# Minibinder designs against an Asp23/Gls24 family protein

The target was an Asp23/Gls24 family envelope stress response protein from Micrococcales.

Target sequence: MSETSPAQTTPPLGSAPDAGSAPRDDQVDRVRRDVASALLAEPGVLRLEPTLATMVRAWSTAPAPDELVRVTTTGGTVDVAVHLAVQGEEARLVAHRARAAVRRLVVEHGHVPGSVEVSVLTVEPAQVPEAVG

Starting binder: GIYMKIDAYVVKDPDDDDDDDVEEIYATYYYYFYIDGNNVIIDVTVTEEKDGKITTSTYTVTVPLN

All structures and outcomes here were predicted by a model, not measured in an assay.

## I6A+V11K

In the binder's first strand, I6 rested on target L121, while V11 lay against target A95, H96 and R99 and paired its backbone with V118. The design ranked far lower than the start and could not be placed reliably. A lysine at 11 would probably fit poorly beside the target's positive R99.

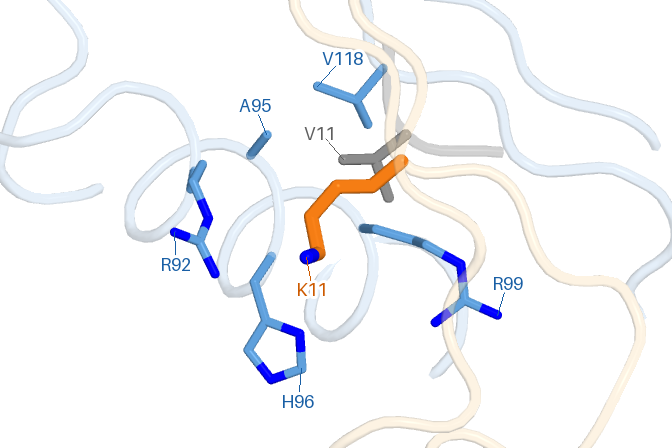
V11K near target A95, H96, R99 and V118, with the old side chain gray, the new one orange and the target blue. Dashes in these pictures mark polar contacts in a single prediction; some don't hold up in repeat predictions, and the text doesn't count them.

## A8N+V10A+K12E+D18N

Binder A8 grazed target V120 and L121, V10 covered E117 and S119, K12 met E117, and loop residue D18 made no lasting contact. Predicted binding was much weaker, with no dependable pose. Alanine may have covered too little surface, and glutamate could have repelled target E117.

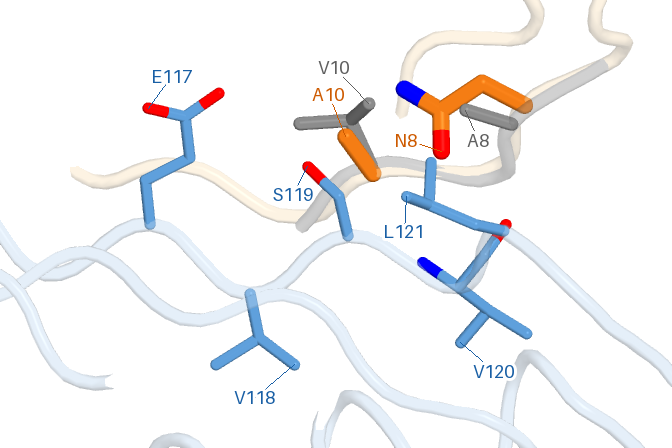
V10A and A8N along target residues E117 to L121.

## V11S+E24I+Y31F

Binder V11 sat against the target helix carrying H96, to which E24 hydrogen-bonded, and Y31 touched target L52. By the model, this design was far less likely to bind, and its position was uncertain. Serine plausibly gave up nonpolar packing, while isoleucine could not supply the hydrogen bond.

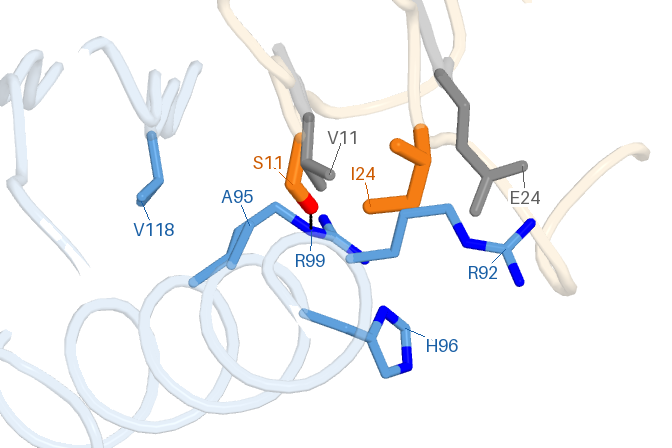
V11S and E24I near target A95, H96 and R99.

## Y9K+E24K

Binder Y9 lay across target A91, R92 and A95 and paired with the V120 backbone; E24 engaged target H96. The pair ranked far lower and gave no trustworthy complex. Both lysines would add positive charge near target R92, a likely source of repulsion.

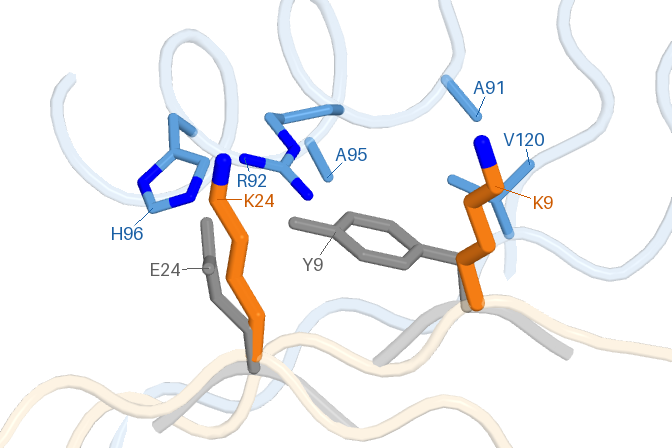
Y9K and E24K near target R92, A95 and H96, laid onto the earlier design's pose.

## A8V+D15G+D19F+F33I

Binder A8 skimmed target V120 and L121, F33 covered L52 and V56, and D15 and D19 lay in a loop without stable contacts. Predicted binding was weaker. No reliable pose emerged to show which mutation mattered.

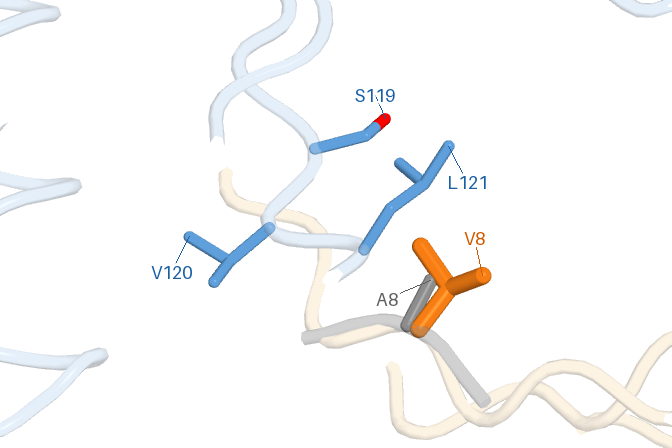
A8V beside target S119, V120 and L121.

## E24R+I42V

Binder E24 hydrogen-bonded to target H96, and I42, in the third strand, touched target L52. The design ranked lower. V42 kept its contact, but R24 only brushed H96, and binder Y9 lost target A91. Reversing the charge near the target's arginines was the likelier cost.

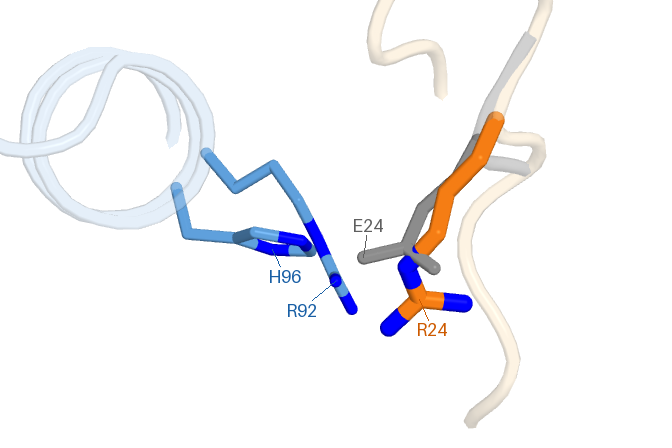
E24R near target R92 and H96.

## D13N+F33Q+V44L+V61I

Binder D13 formed salt bridges with target R99 and R103 and hydrogen-bonded to the V116 backbone. Binder F33 and V61 rested on target L52, which V44 touched lightly, and F33 also reached V56. The model found this design less likely to bind and left its placement unresolved. Neutral asparagine could not keep the salt bridges, one possible cause among several.

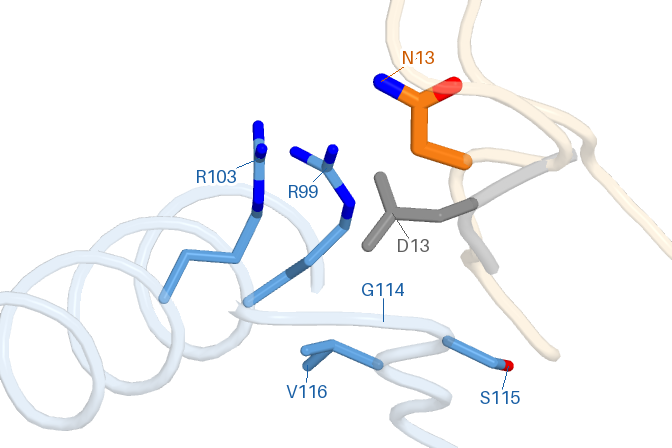
D13N near target R99, R103 and V116.

## A8I+D13N

Binder A8 lay at the edge of target V120 and L121, and D13 paired with the R99 and R103 charges. Predicted binding was far weaker, without a credible pose. Losing the charge pairs with nothing to replace them may have hurt, as may the added bulk at 8.

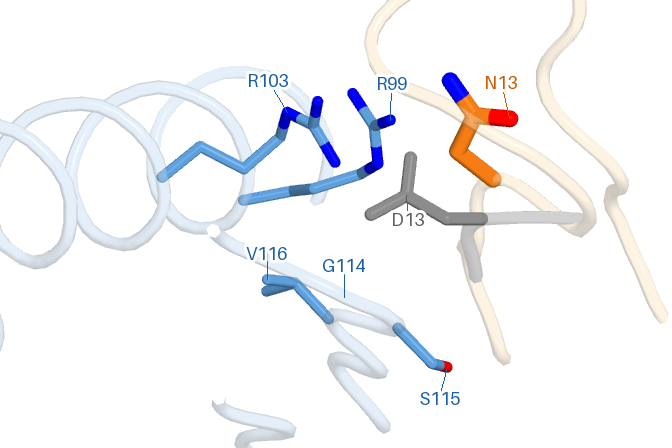
D13N beside target R99, R103 and S115.

## I6R+D13P+I25V

Binder I6 touched target L121, D13 held R99, R103 and V116, and I25 had no regular partner. This design ranked much lower and was not docked with confidence. Proline lacks both a charge and a backbone NH, so the polar bonds at 13 were probably lost without compensation.

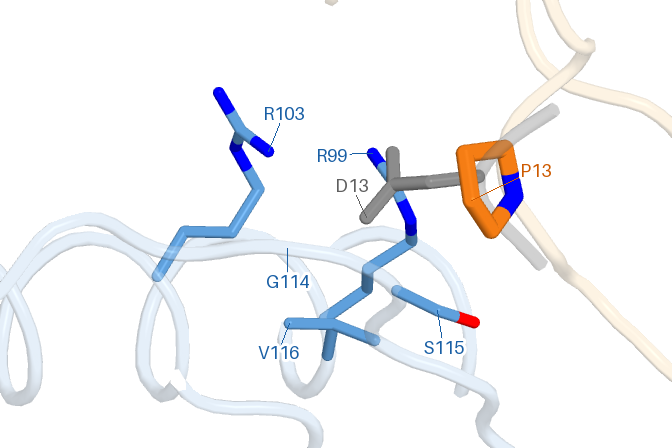
D13P near target R99, R103 and V116.

## K12R+D19K+V61E

Binder K12 lay against target E117, D19 made no lasting contact, and V61, in the fourth strand, touched target L52. Predicted binding was stronger, and this became the working design.

R12 formed a salt bridge with target E117, plausibly helped by arginine's broad charged tip, though the mutations were not separated. K19 stayed off the target and E61 grazed A53. Binder D13 gained target S115, while M4 lost M55.

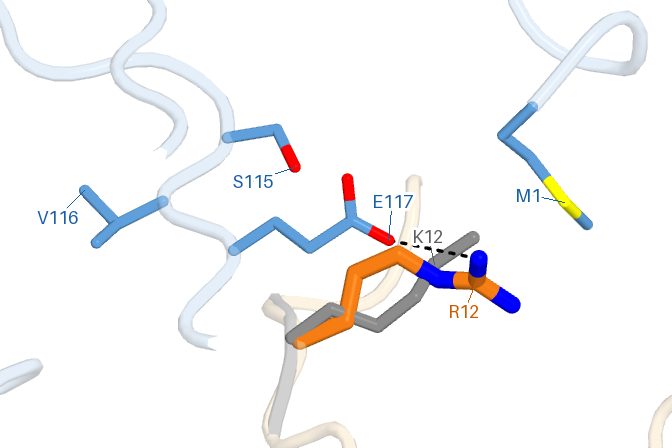
K12R near target S115, V116 and E117.

## D20G+F33V

Binder D20 was a loop residue without a stable partner, and F33 rested on target L52. The pair ranked higher and was carried forward. G20 still made no lasting contact and V33 only skimmed L52, so contacts did not explain the gain. Glycine may have let the loop bend more easily.

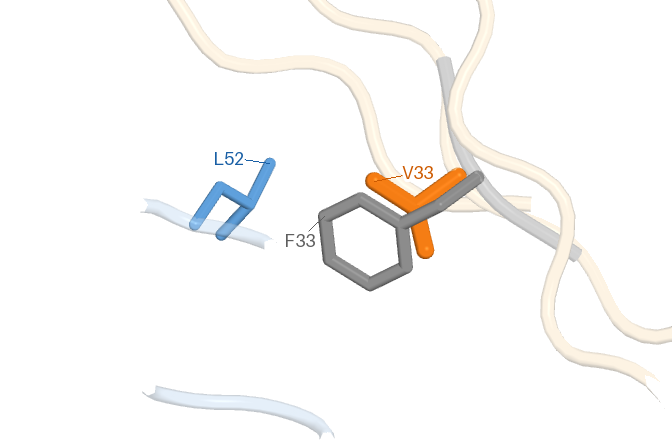
F33V beside target L52.

## I6K+D7N

Binder I6 now only grazed target L121, and D7 lightly touched V120 and L121. Predicted binding was about the same, and neither mutation was adopted. K6 lay more fully against L121, probably through its hydrocarbon stem, while N7 stayed peripheral.

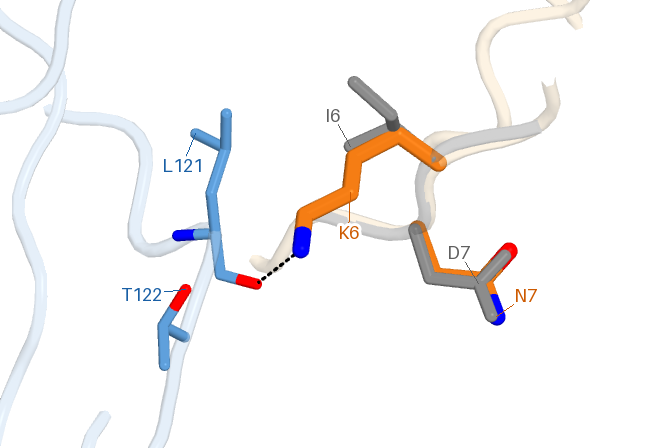
I6K and D7N near target L121 and T122.

## M4R+V10I+E24M+E61Q

Binder M4 touched target L52, V10 covered E117 and S119, and E61 brushed A53. Binder E24 now had a salt bridge to target R92 alongside its H96 hydrogen bond. The design ranked lower than the working design.

I10 and Q61 kept the old contacts, but R4 left the target and M24 merely leaned on H96. The lost polar bonds at 24 and nonpolar contact at 4 were both plausible costs.

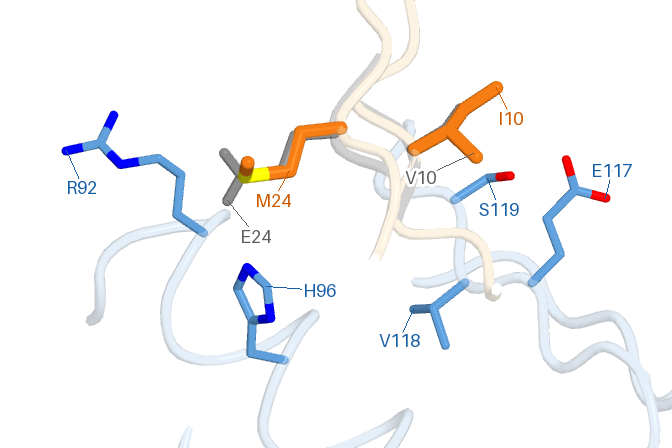
V10I and E24M near target R92, H96, E117 and S119.

## A8V+V22T+E61N

Binder A8 skimmed target V120 and L121, loop residue V22 lay on H96 and R99, and E61 grazed A53. By the model, the design was far less likely to bind.

V8 pressed on target S119 and L121, T22 kept its partners and N61 settled on A53. However, binder D13 lost its packing with target R103 and S115 and a hydrogen bond to V116, despite lying closer against that residue. Extra bulk at 8 may have shifted the strand.

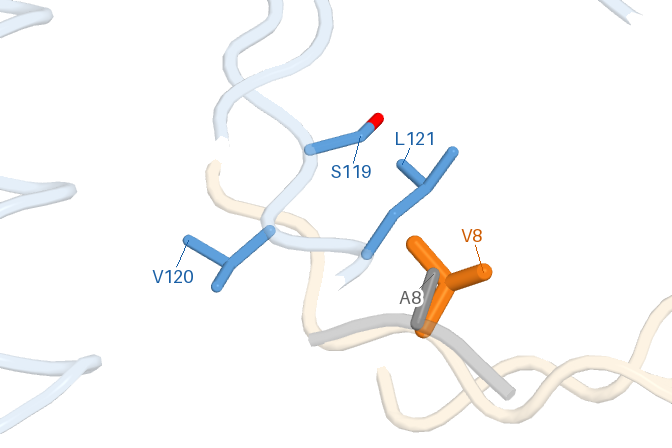
A8V against target S119, V120 and L121.

## D7W+A8M+Y9D+D13W

Binder D7 and A8 bordered target V120 and L121, Y9 covered A91, R92 and A95, and D13 bridged to R99 and R103. Predicted binding was much weaker, and the model settled on no pose. Removing both the aromatic ring and the salt bridges probably left too little to hold the strand.

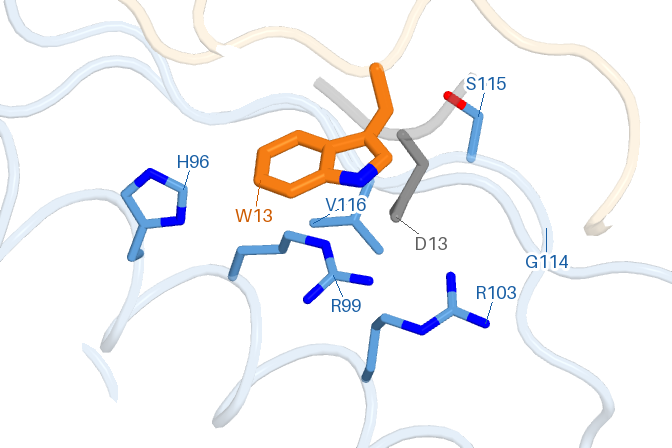
D13W near target R99, R103 and V116, laid onto the earlier design's pose.

## A8Y+Y9M+E24S+V63P

Binder A8 grazed target V120 and L121, Y9 spanned A91, R92 and A95, E24 bonded to R92 and H96, and V63 touched A53, V56 and R57. The design ranked lower.

Y8 reached target H83, S119 and L121, and M9 gained packing on V120. Yet M9 lost target A95, S24 kept the H96 hydrogen bond but not the R92 salt bridge, and P63 lost R57. These losses on the helices apparently outweighed the gains.

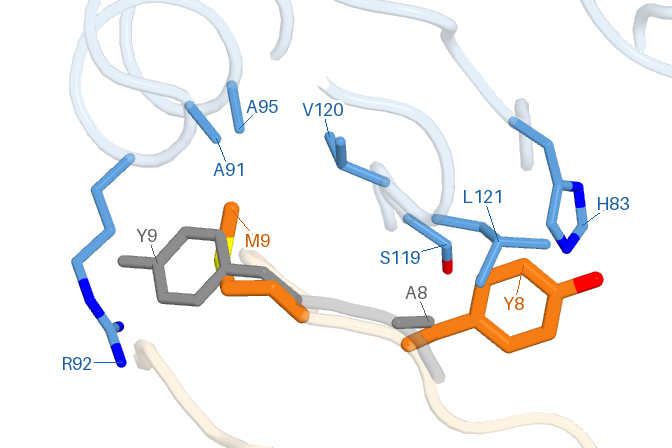
Y9M and A8Y near target H83, R92, A95 and L121.

## I6K+D13P

Binder I6 brushed target L121, while D13 engaged R99, R103, S115 and V116. The pair ranked far lower. K6 lay on target L121 and hydrogen-bonded to its backbone, but P13 gave up the salt bridges and hydrogen bonds, and binder V11 lost target R99. Since I6K had been neutral alongside D7N, proline was the likely cause.

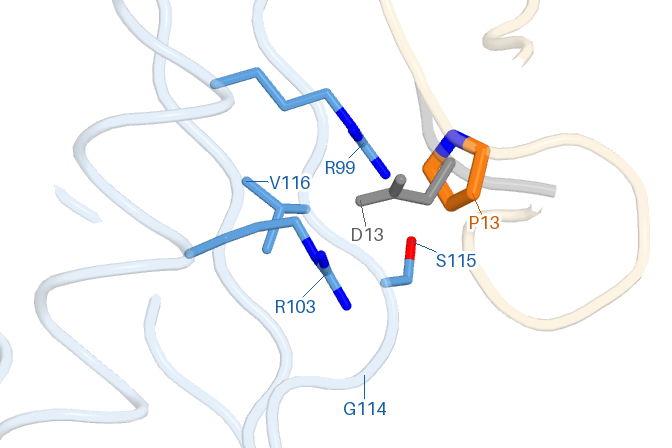
D13P beside target R99, R103, S115 and V116.

## I6K+D13P+D15K+D17G

Binder I6 grazed target L121 and D13 held the R99 and R103 salt bridges; D15 and D17, further into the loop, had no steady partners. Predicted binding was stronger, and this became the working design.

K6 rested on target L121 and P13 on S115. K15 and G17 stayed off the target, but the backbone of binder K19 now hydrogen-bonded to target R99 and R103, and V11 gained packing on V118. Only D15K+D17G distinguished this from the previous design, so together they made the difference, probably by reshaping the loop to offer the arginines new partners.

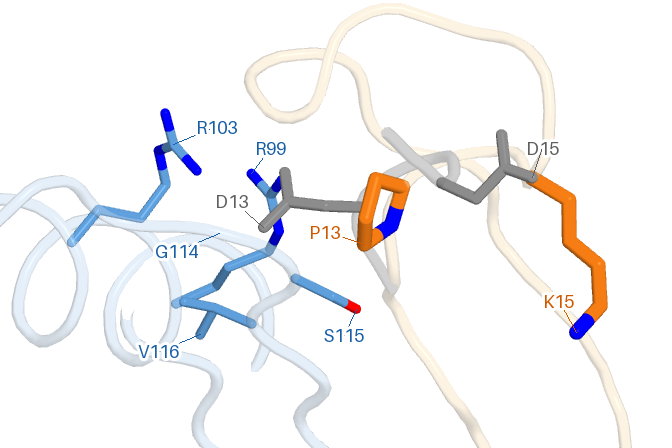
D13P and D15K near target R99, R103, G114 and S115.

## D7E+Y9A+K19A+I42L

Binder D7 skimmed target V120 and L121, Y9 covered A91, R92 and A95, K19 touched G114 and bonded to R99 and R103, and I42 met L52 and A53. The model rated this design far less likely to bind.

E7 and L42 kept their contacts. A9 retained only its backbone bond to target V120, A19 disengaged, and binder V11 lost its packing on target V118. The missing ring and a displaced loop probably both contributed.

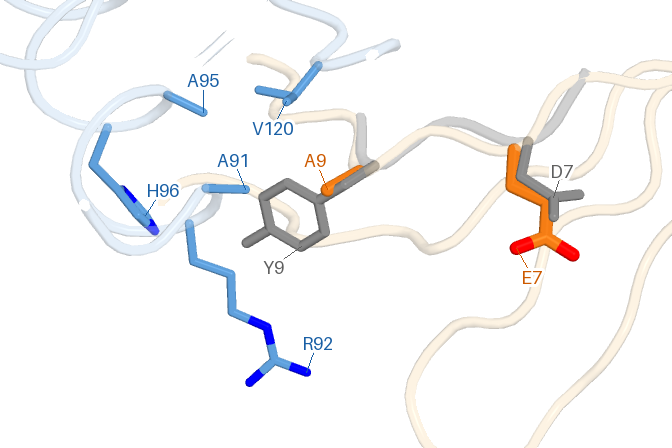
Y9A and D7E near target A91, R92, A95 and V120.

## The final design

The best design came from I6K+D13P+D15K+D17G and also carried K12R+D19K+V61E and D20G+F33V. It ranked far higher than the start, with a confidently predicted interface.

Final binder: GIYMKKDAYVVRPPKDGDKGDVEEIYATYYYYVYIDGNNVIIDVTVTEEKDGKITTSTYTETVPLN

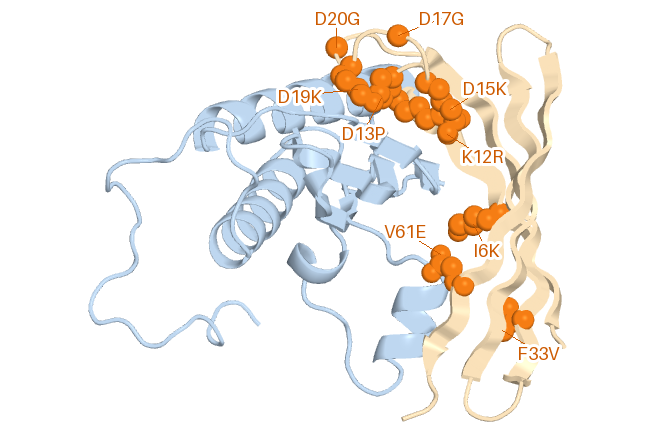
The final complex, with the target pale blue, the binder pale orange and side chains differing from the start as orange spheres.

## What the predictions favored

The predictions favored a binder strand paired with target V118 and V120, with tyrosine at 9 and valine at 11 against the helix bearing A95. Binder position 12 suited arginine, facing target E117, and 24 suited glutamate, facing R92 and H96. Nonpolar binder residues M4, Y31, V40, I42 and V63 covered the target's L52 to R57 region, where the ring at 33 proved dispensable.

Target R99 and R103 appeared to need oxygen partners, from either binder D13 or the loop backbone at 19 and 21. Proline at 13 was favored only with D15K+D17G.

The changes to avoid were replacing binder Y9, V11 or E24, enlarging A8, and removing D13 without a substitute partner for the arginines. Every such design ranked lower, though each carried other mutations, so the evidence against any single change was indirect.